Designing a minibinder for a DUF2835 domain-containing protein

The target, a DUF2835 domain-containing protein from Vibrionaceae: MSSRTFTFSVDIPYQNFLDYYKGIASTVVVTADSGESMELDASHFRDFVSPHGVRGRFRLVLGDGNRFESLEMIDEF

The starting binder: MKRSEIIIIDKDGEKYLFTFIEDEKTGEVEVDVRRLDNPKSDSYLKFIIPKSELEEFKKLIVEILGGKVIYEKEN

Backbone model:
């Protein structure tokens, strides 16, 4: 089975809420450039958080059974 | 389902839309948070709070963002 790749934009106010809601499960909801709506565990974006939250273009790779493989920021805006 | 919206402008002038969607069967409220005025993205952060915490949460987000409510609508 081959992996699947999605690209999308994110611009959310992530950092402000982590300090108050540690332990609450949160998701980031996005629409891929292909048109698919996806919900991603917010923890996947942890390495990309700045004082403005999470803001940029991303590439997601999923393996068999939609298993998370990787997430990388490919551009900033 | 009961739905309400508030818009908060923070201390830096950034605008946020909070949408609250109450599931009356479970007593849970979905909170969707998105940044306004960005045509490049329709993404949002989603999490769940108990209905009993909703009014305190609404007060808390003003403090967290250091701002004020500029719009409120309840369906």
């Amino acid at each position: 089975m081959s992996s699947r790749t999605f690209t999308f934009s994110v611009d959310i106010p992530y950092q402000n809420f982590l300090d108050y809601y540690k332990g609450i499960a949160s998701t980031v909801v996005v629409t891929a450039d292909s048109g698919e709506s996806m919900e991603l565990d917010a923890s996947h974006f942890r390495d990309f958080v700045s004082p403005h939250g999470v803001r940029g273009r991303f590439r997601l790779v999923l393996g068999d059974g939609n298993r998370f493989e990787s997430l990388e920021m490919i551009d900033e805006f | 389902m009961k739905r309400s919206e508030i818009i908060i402008i923070d201390k830096d002038g950034e605008k946020y839309l909070f949408t609250f969607i109450e599931d009356e069967k479970t007593g849970e409220v979905e909170v969707d948070v998105r940044r306004l005025d960005n045509p490049k993205s329709d993404s949002y952060l989603k999490f769940i709070i108990p209905k009993s915490e909703l009014e305190e949460f609404k007060k808390l987000i003003v403090e967290i963002l250091g701002g004020k409510v500029i719009y409120e609508k309840e369906n």

All structures and effects described here come from computational prediction, and none has been confirmed by experiment.

1. What does Ile61→Ser do in the binder's helix? The modelled interaction gets stronger, and this mutant becomes the reference, the design on which changes are made and against which they are judged. Ile61 only grazes the target's Phe17, whereas serine sits against it. The smaller side chain may let the helix settle more comfortably against the aromatic ring.

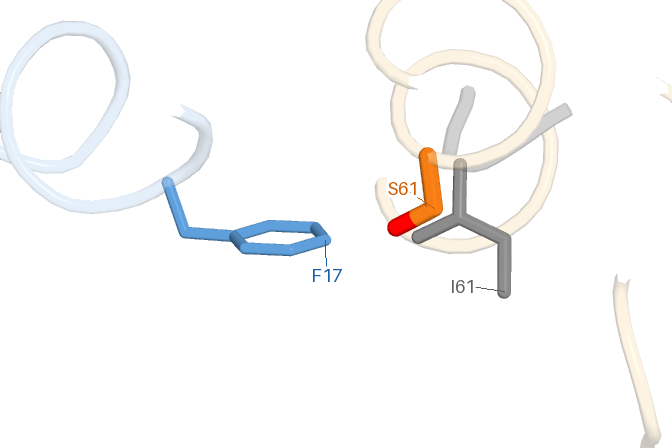
Ile61→Ser beside the target's Phe17, with the old side chain in gray, the new one in orange and the target residue in blue. Here and below, any dashes link polar atoms that lie close in one sampled model; the text counts only contacts that most of the models share.

2. What happens when Ser41→Val, in a binder loop, is combined with Phe47→Leu, in the fourth strand? The pair is predicted to boost binding, and both changes join Ser61 in the reference. Ser41 hydrogen-bonds to the target's backbone at Ser9 and Asp11, while valine gives up those bonds to nestle among the target's Ser9, Val10, Asp11 and Phe77. Next door, the binder's Asp42 gains a backbone hydrogen bond with the target's Thr31. Leu47 keeps phenylalanine's contact with the target's Ser26 but loses Phe17 and Ile24. A better-seated loop is a plausible cause, though this mutant alone cannot separate the two changes.

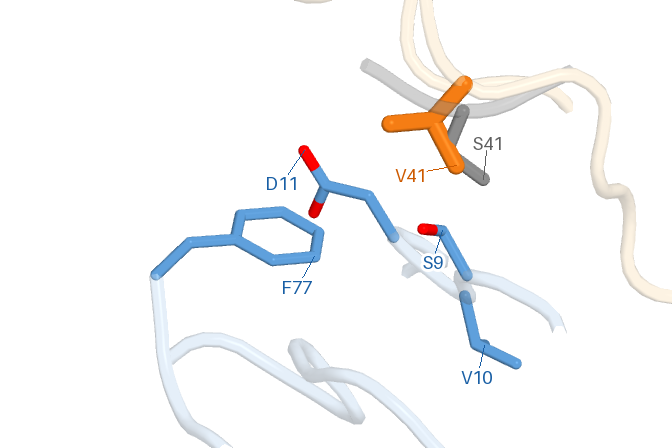
Ser41→Val among the target's Ser9, Val10, Asp11 and Phe77.

3. How does Ser43→Ala, in the binder's fourth strand, fare? It is predicted to be harmless but no help, so the reference keeps serine. Losing the hydroxyl removes a hydrogen bond to the backbone of the target's Asp11. Alanine still touches the target's Val10 and adds Val30, and the binder's Leu45 meets the target's Phe17, so nonpolar contact may make up for the bond.

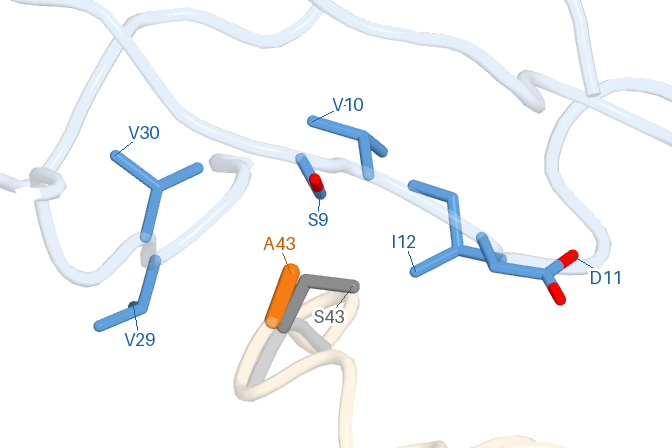
Ser43→Ala with nearby target residues, including Val10, Asp11 and Val30.

4. What comes of Asp42→Leu in the binder's loop together with Tyr44→Leu in its fourth strand? The modelled interaction gets much weaker, and neither change is kept. In the reference, Asp42 and Tyr44 pair backbone to backbone with the target's Thr31 and Val29, respectively, and Asp42 also bonds to Thr31 through its side chain. The mutant sits differently on the target: Leu42 has no consistent partner, and Leu44 lies against the target's Pro51. Leucine can make the same backbone bonds in principle, so one or both original side chains probably help hold the strands in register.

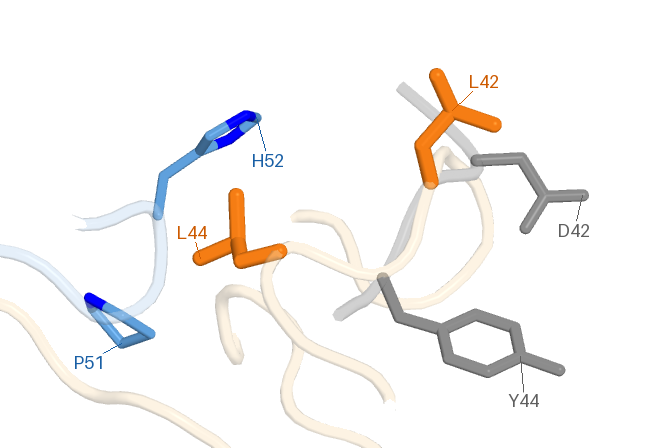
Asp42→Leu and Tyr44→Leu with the target's Pro51 and His52, the reference binder overlaid on the mutant.

5. Does Arg35→Lys, in the binder's third strand, make a difference? It is computed to be about neutral, and arginine stays. Lysine preserves the salt bridge with the target's Asp11 and the hydrogen bond to the backbone of its His52, and adds contact with its Ile12 and Pro13. Both side chains lie near the like charge of the target's Arg55. Either positive residue seems able to fill this role.

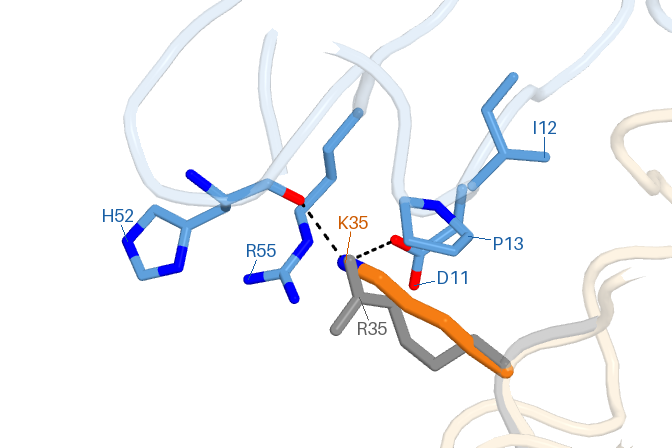
Arg35→Lys with the target's Asp11, Ile12, Pro13, His52 and Arg55.

6. What is the effect of Glu56→Arg in the binder's helix? The modelled interaction stays much the same, as does the reference. Both residues only brush the target's Tyr21, so the reversed charge probably lies too far out to matter. Nearby, the binder's Leu60 gains contact with that tyrosine, while its Ile64 loses the target's Phe17.

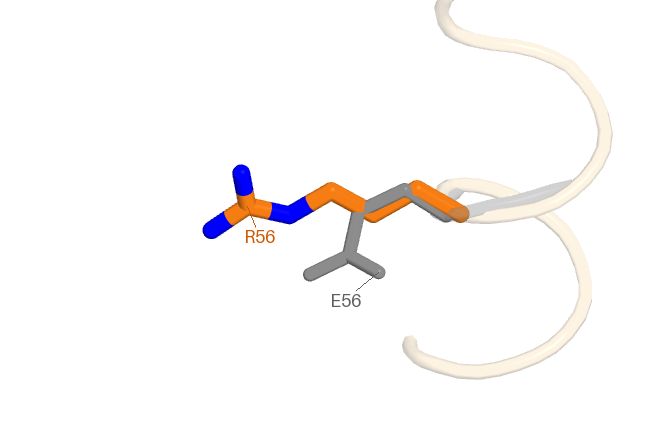
Glu56→Arg, with no target residue close enough to be drawn.

7. What does Glu56→Asn do at the same spot? Predicted binding hardly moves, and glutamate is retained. The shorter, uncharged side chain also stays at the fringe of the target's Tyr21. With negative, positive and neutral residues faring alike, this position appears to contribute little to the interface.

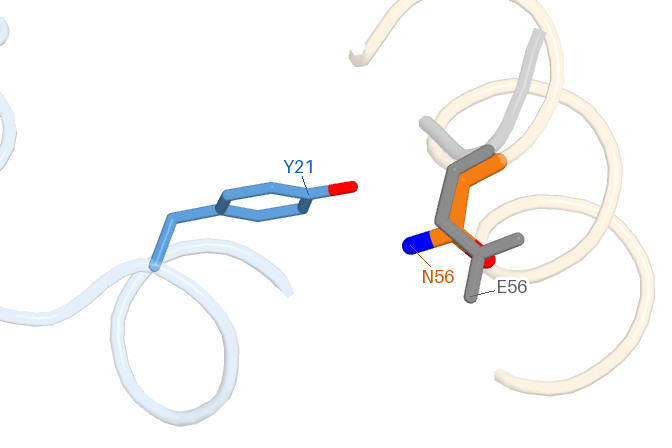
Glu56→Asn near the target's Tyr21.

8. How does the binder respond to Phe57→Tyr in its helix? The change is predicted to be harmless, with no gain to carry forward. Tyrosine maintains phenylalanine's contact with the target's Tyr21 and also reaches its Phe17. The ring they share probably supplies what matters, and the added hydroxyl shows no hydrogen bond to the target.

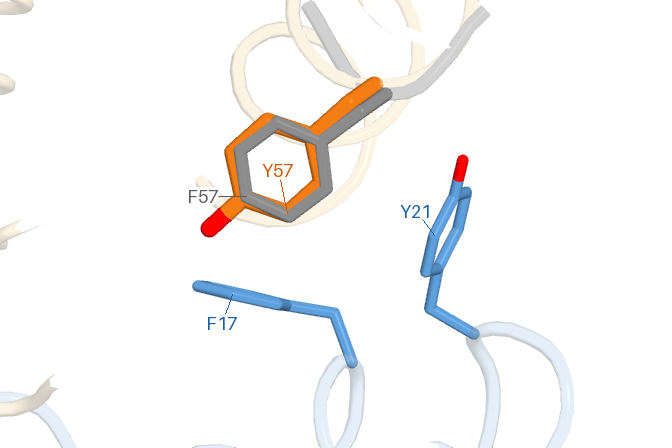
Phe57→Tyr beside the target's Phe17 and Tyr21.

9. What happens when Val41→Ser restores the binder's original loop residue? This is predicted to diminish binding, so valine stays. Serine recovers its hydrogen bonds to the target's backbone at Ser9 and Asp11, but lacks valine's close fit against the target's Asp11 and Phe77. The binder's Asn38 also loses its hydrogen bond to that aspartate. Because position 41 changes alone here, the comparison supports valine directly and suggests that filling this spot is worth more than serine's polar bonds.

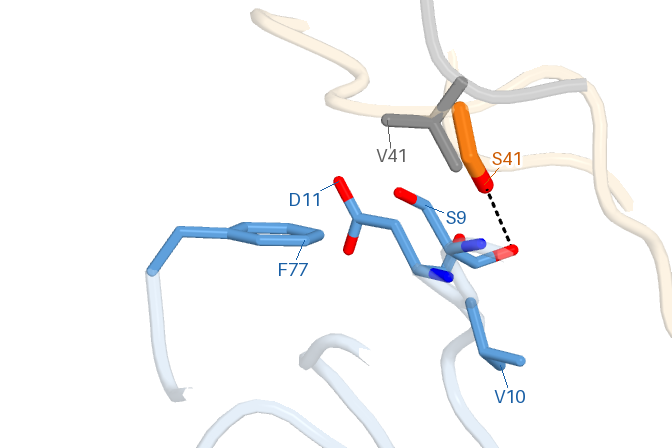
Val41→Ser among the target's Ser9, Val10, Asp11 and Phe77.

10. Does Ile48→Leu, in the binder's fourth strand, alter anything? The modelled interaction holds steady, and the reference is unchanged. Both residues form a backbone hydrogen bond with the target's Ala25. That link involves only main-chain atoms, which may be why moving the side chain's branch point has so little effect.

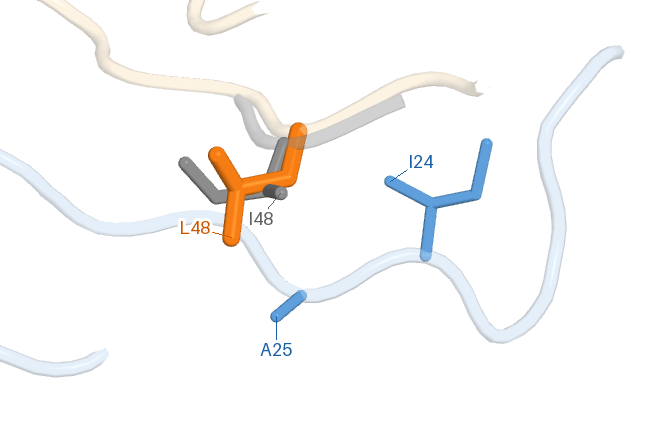
Ile48→Leu alongside the target's Ile24 and Ala25.

11. What follows from Val33→Phe in the binder's third strand? It is computed to be unfavorable and is dropped. Valine rests against the target's Pro13, and phenylalanine extends that contact to the target's Phe17. Meanwhile, the binder's Arg35 no longer lies as snugly against the target's Asp11. The bulky ring may disturb its neighbors, though the contacts do not clearly explain the loss.

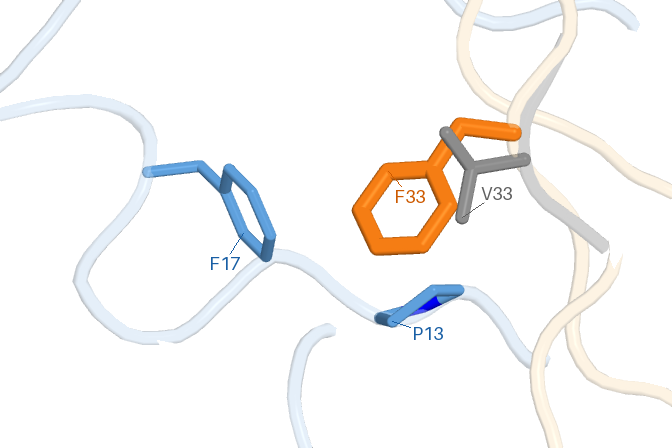
Val33→Phe with the target's Pro13 and Phe17.

12. How does Ile49→Met, in the binder's fourth strand, turn out? It is predicted to be neither helpful nor harmful, and isoleucine remains. Each side chain merely skims the target's Ile24, so the longer, more flexible methionine apparently finds nothing to fill. The binder's Phe57 and Leu60 make new contacts with the target's Tyr21, without evident benefit.

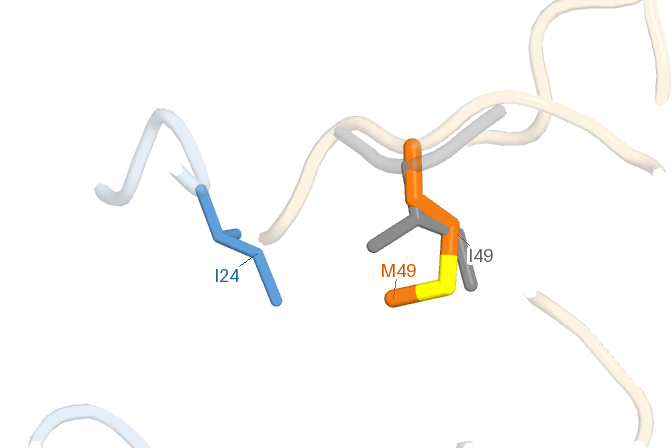
Ile49→Met near the target's Ile24.

13. What do Lys46→Arg and Ile48→His do together in the binder's fourth strand? Their computed effect is negligible, and neither is adopted. Like lysine, arginine pairs with the backbone of the target's Thr27, leans on its Val29 and forms a salt bridge with its Glu39. Histidine loses the backbone bond to the target's Ala25 and makes only glancing contact there. This end of the strand pairing seems to tolerate some loosening, although the two changes could offset each other.

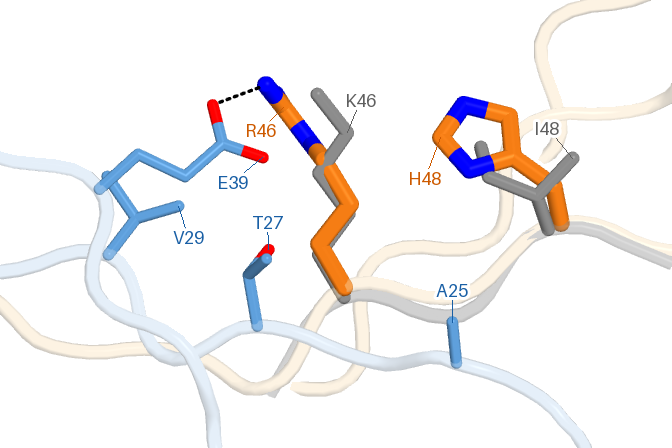
Lys46→Arg and Ile48→His with the target's Ala25, Thr27, Val29 and Glu39.

14. What is the result of Tyr16→Arg in the binder's second strand plus Ile64→Val in its helix? The combination is predicted to be harmful and is set aside. Tyr16 lies against the target's Pro13. Arginine trades that for a salt bridge and a hydrogen bond with the target's Asp11, but comes close to the target's positive Arg55. Val64 keeps the target's Phe17 and adds its Asn16 and Tyr20, while the binder's Leu65 loses touch with that phenylalanine. Charge repulsion, the missing ring or a shifted helix could each contribute, and neither change can be singled out.

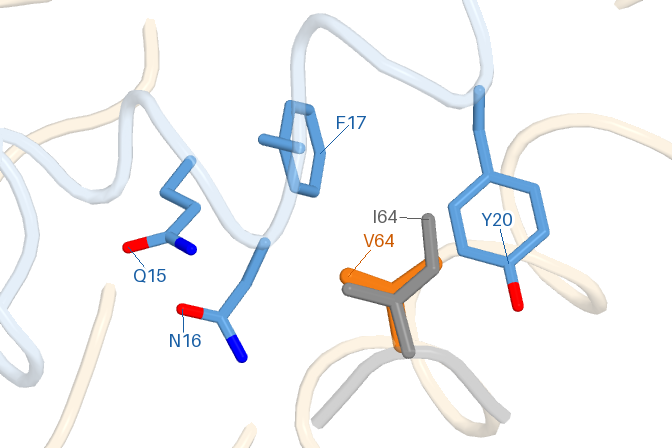
Ile64→Val with the target's Gln15, Asn16, Phe17 and Tyr20.

15. What if Val41→Ser in the binder's loop accompanies Lys46→Arg in its fourth strand? The modelled interaction gets weaker, and the reference stands. Arg46 reproduces lysine's contacts, but Ser41 engages only the target's Ser9, letting go of its Val10, Asp11 and Phe77. The binder's Asp42 also loses its backbone pairing with the target's Thr31. Serine is the likelier cause, since it is also computed to be unfavorable on its own.

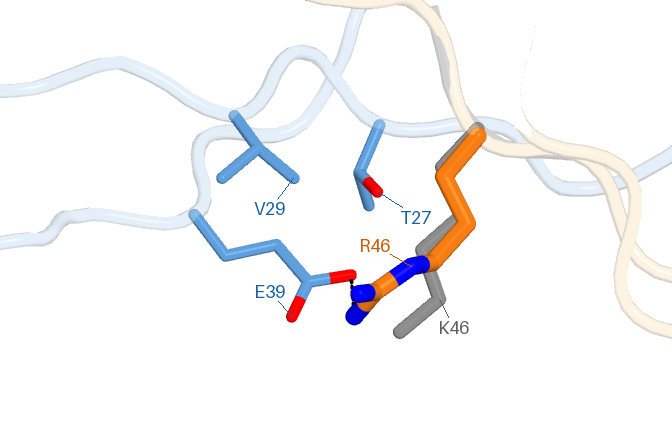
Lys46→Arg beside the target's Thr27, Val29 and Glu39.

16. How does Asp42→Phe fare in the binder's loop? It is predicted to diminish binding, so aspartate is kept. The backbone bond with the target's Thr31 survives, but the side-chain hydrogen bond and close fit against that threonine disappear. Aspartate can accept a hydrogen bond from a threonine hydroxyl, which phenylalanine cannot replace. Neither can leucine, so the same loss may play a part in mutant 4.

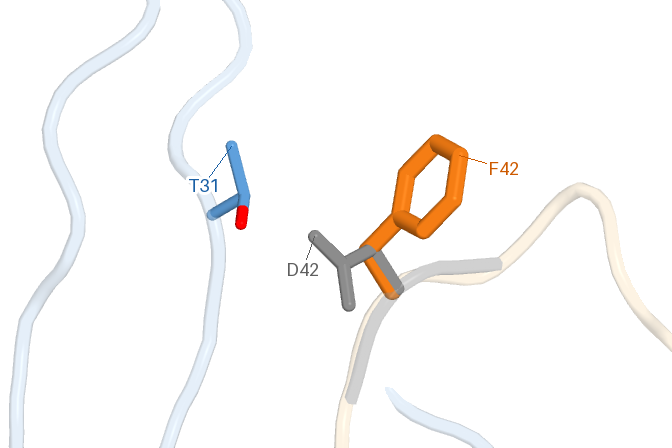
Asp42→Phe next to the target's Thr31.

17. What happens with Lys46→Ser in the binder's fourth strand and Ser61→Ile in its helix? The pair is computed to be unfavorable and is not carried forward. Ser46 retains the backbone bond with the target's Thr27 but, being short and uncharged, loses the contact with its Val29 and the salt bridge with its Glu39. Ile61 has no lasting contact with the target's Phe17, and the binder's Leu65 loses that ring too. Mutant 1 already favors serine over isoleucine at position 61, so the cost of the salt bridge itself remains uncertain.

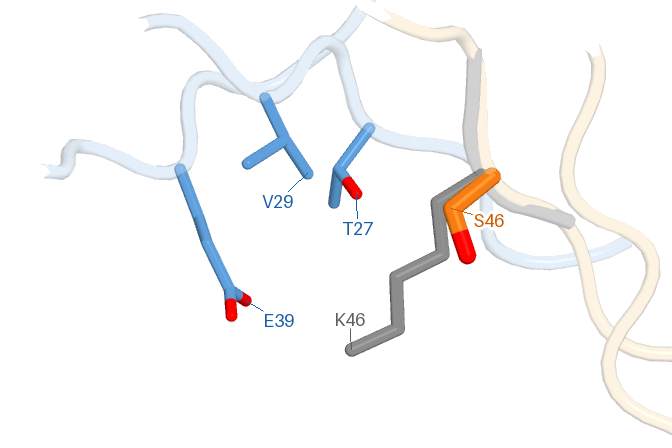
Lys46→Ser with the target's Thr27, Val29 and Glu39.

The best design overall is mutant 2, which carries Ser41→Val, Phe47→Leu and Ile61→Ser. Its modelled interaction is much stronger than that of the starting binder, and its interface is predicted with confidence. Val41 and Ser61 each have support from a single change, whereas the contribution of Leu47 is unresolved.

Its sequence: MKRSEIIIIDKDGEKYLFTFIEDEKTGEVEVDVRRLDNPKVDSYLKLIIPKSELEEFKKLSVEILGGKVIYEKEN

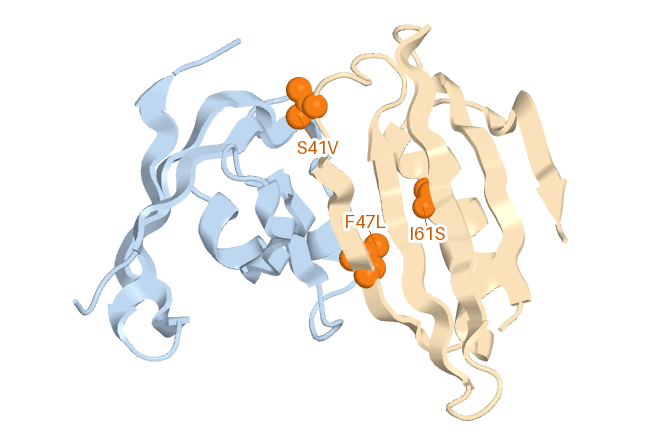
The whole complex, with the target in pale blue, the binder in pale orange and the binder's changed side chains, Val41, Leu47 and Ser61, as orange spheres.

What does this target want from a binder? The predictions favor an extended segment whose positions 42, 44, 46 and 48 pair with the target's backbone at Thr31, Val29, Thr27 and Ala25. In and beside that segment, they favor a compact nonpolar valine at 41 and a hydrogen-bonding aspartate at 42. Tyr44 is worth keeping against the target's Val29, though it is never changed alone. Long positive side chains at binder positions 35 and 46 meet the target's Asp11 and Glu39, and either lysine or arginine appears to serve.

The binder's helix covers the target's aromatic Phe17, Tyr20 and Tyr21. Here the predictions favor a small serine at 61, with an aromatic ring at 57 and nonpolar residues at 60, 64 and 65 supplying the surrounding contact. Binder positions 43, 48, 49 and 56 tolerate the replacements tried, without gain.

The changes to avoid in the binder, according to the predictions, are serine at 41, isoleucine at 61 and phenylalanine at 33 or 42, along with Arg16 combined with Val64 and, above all, leucines at both 42 and 44.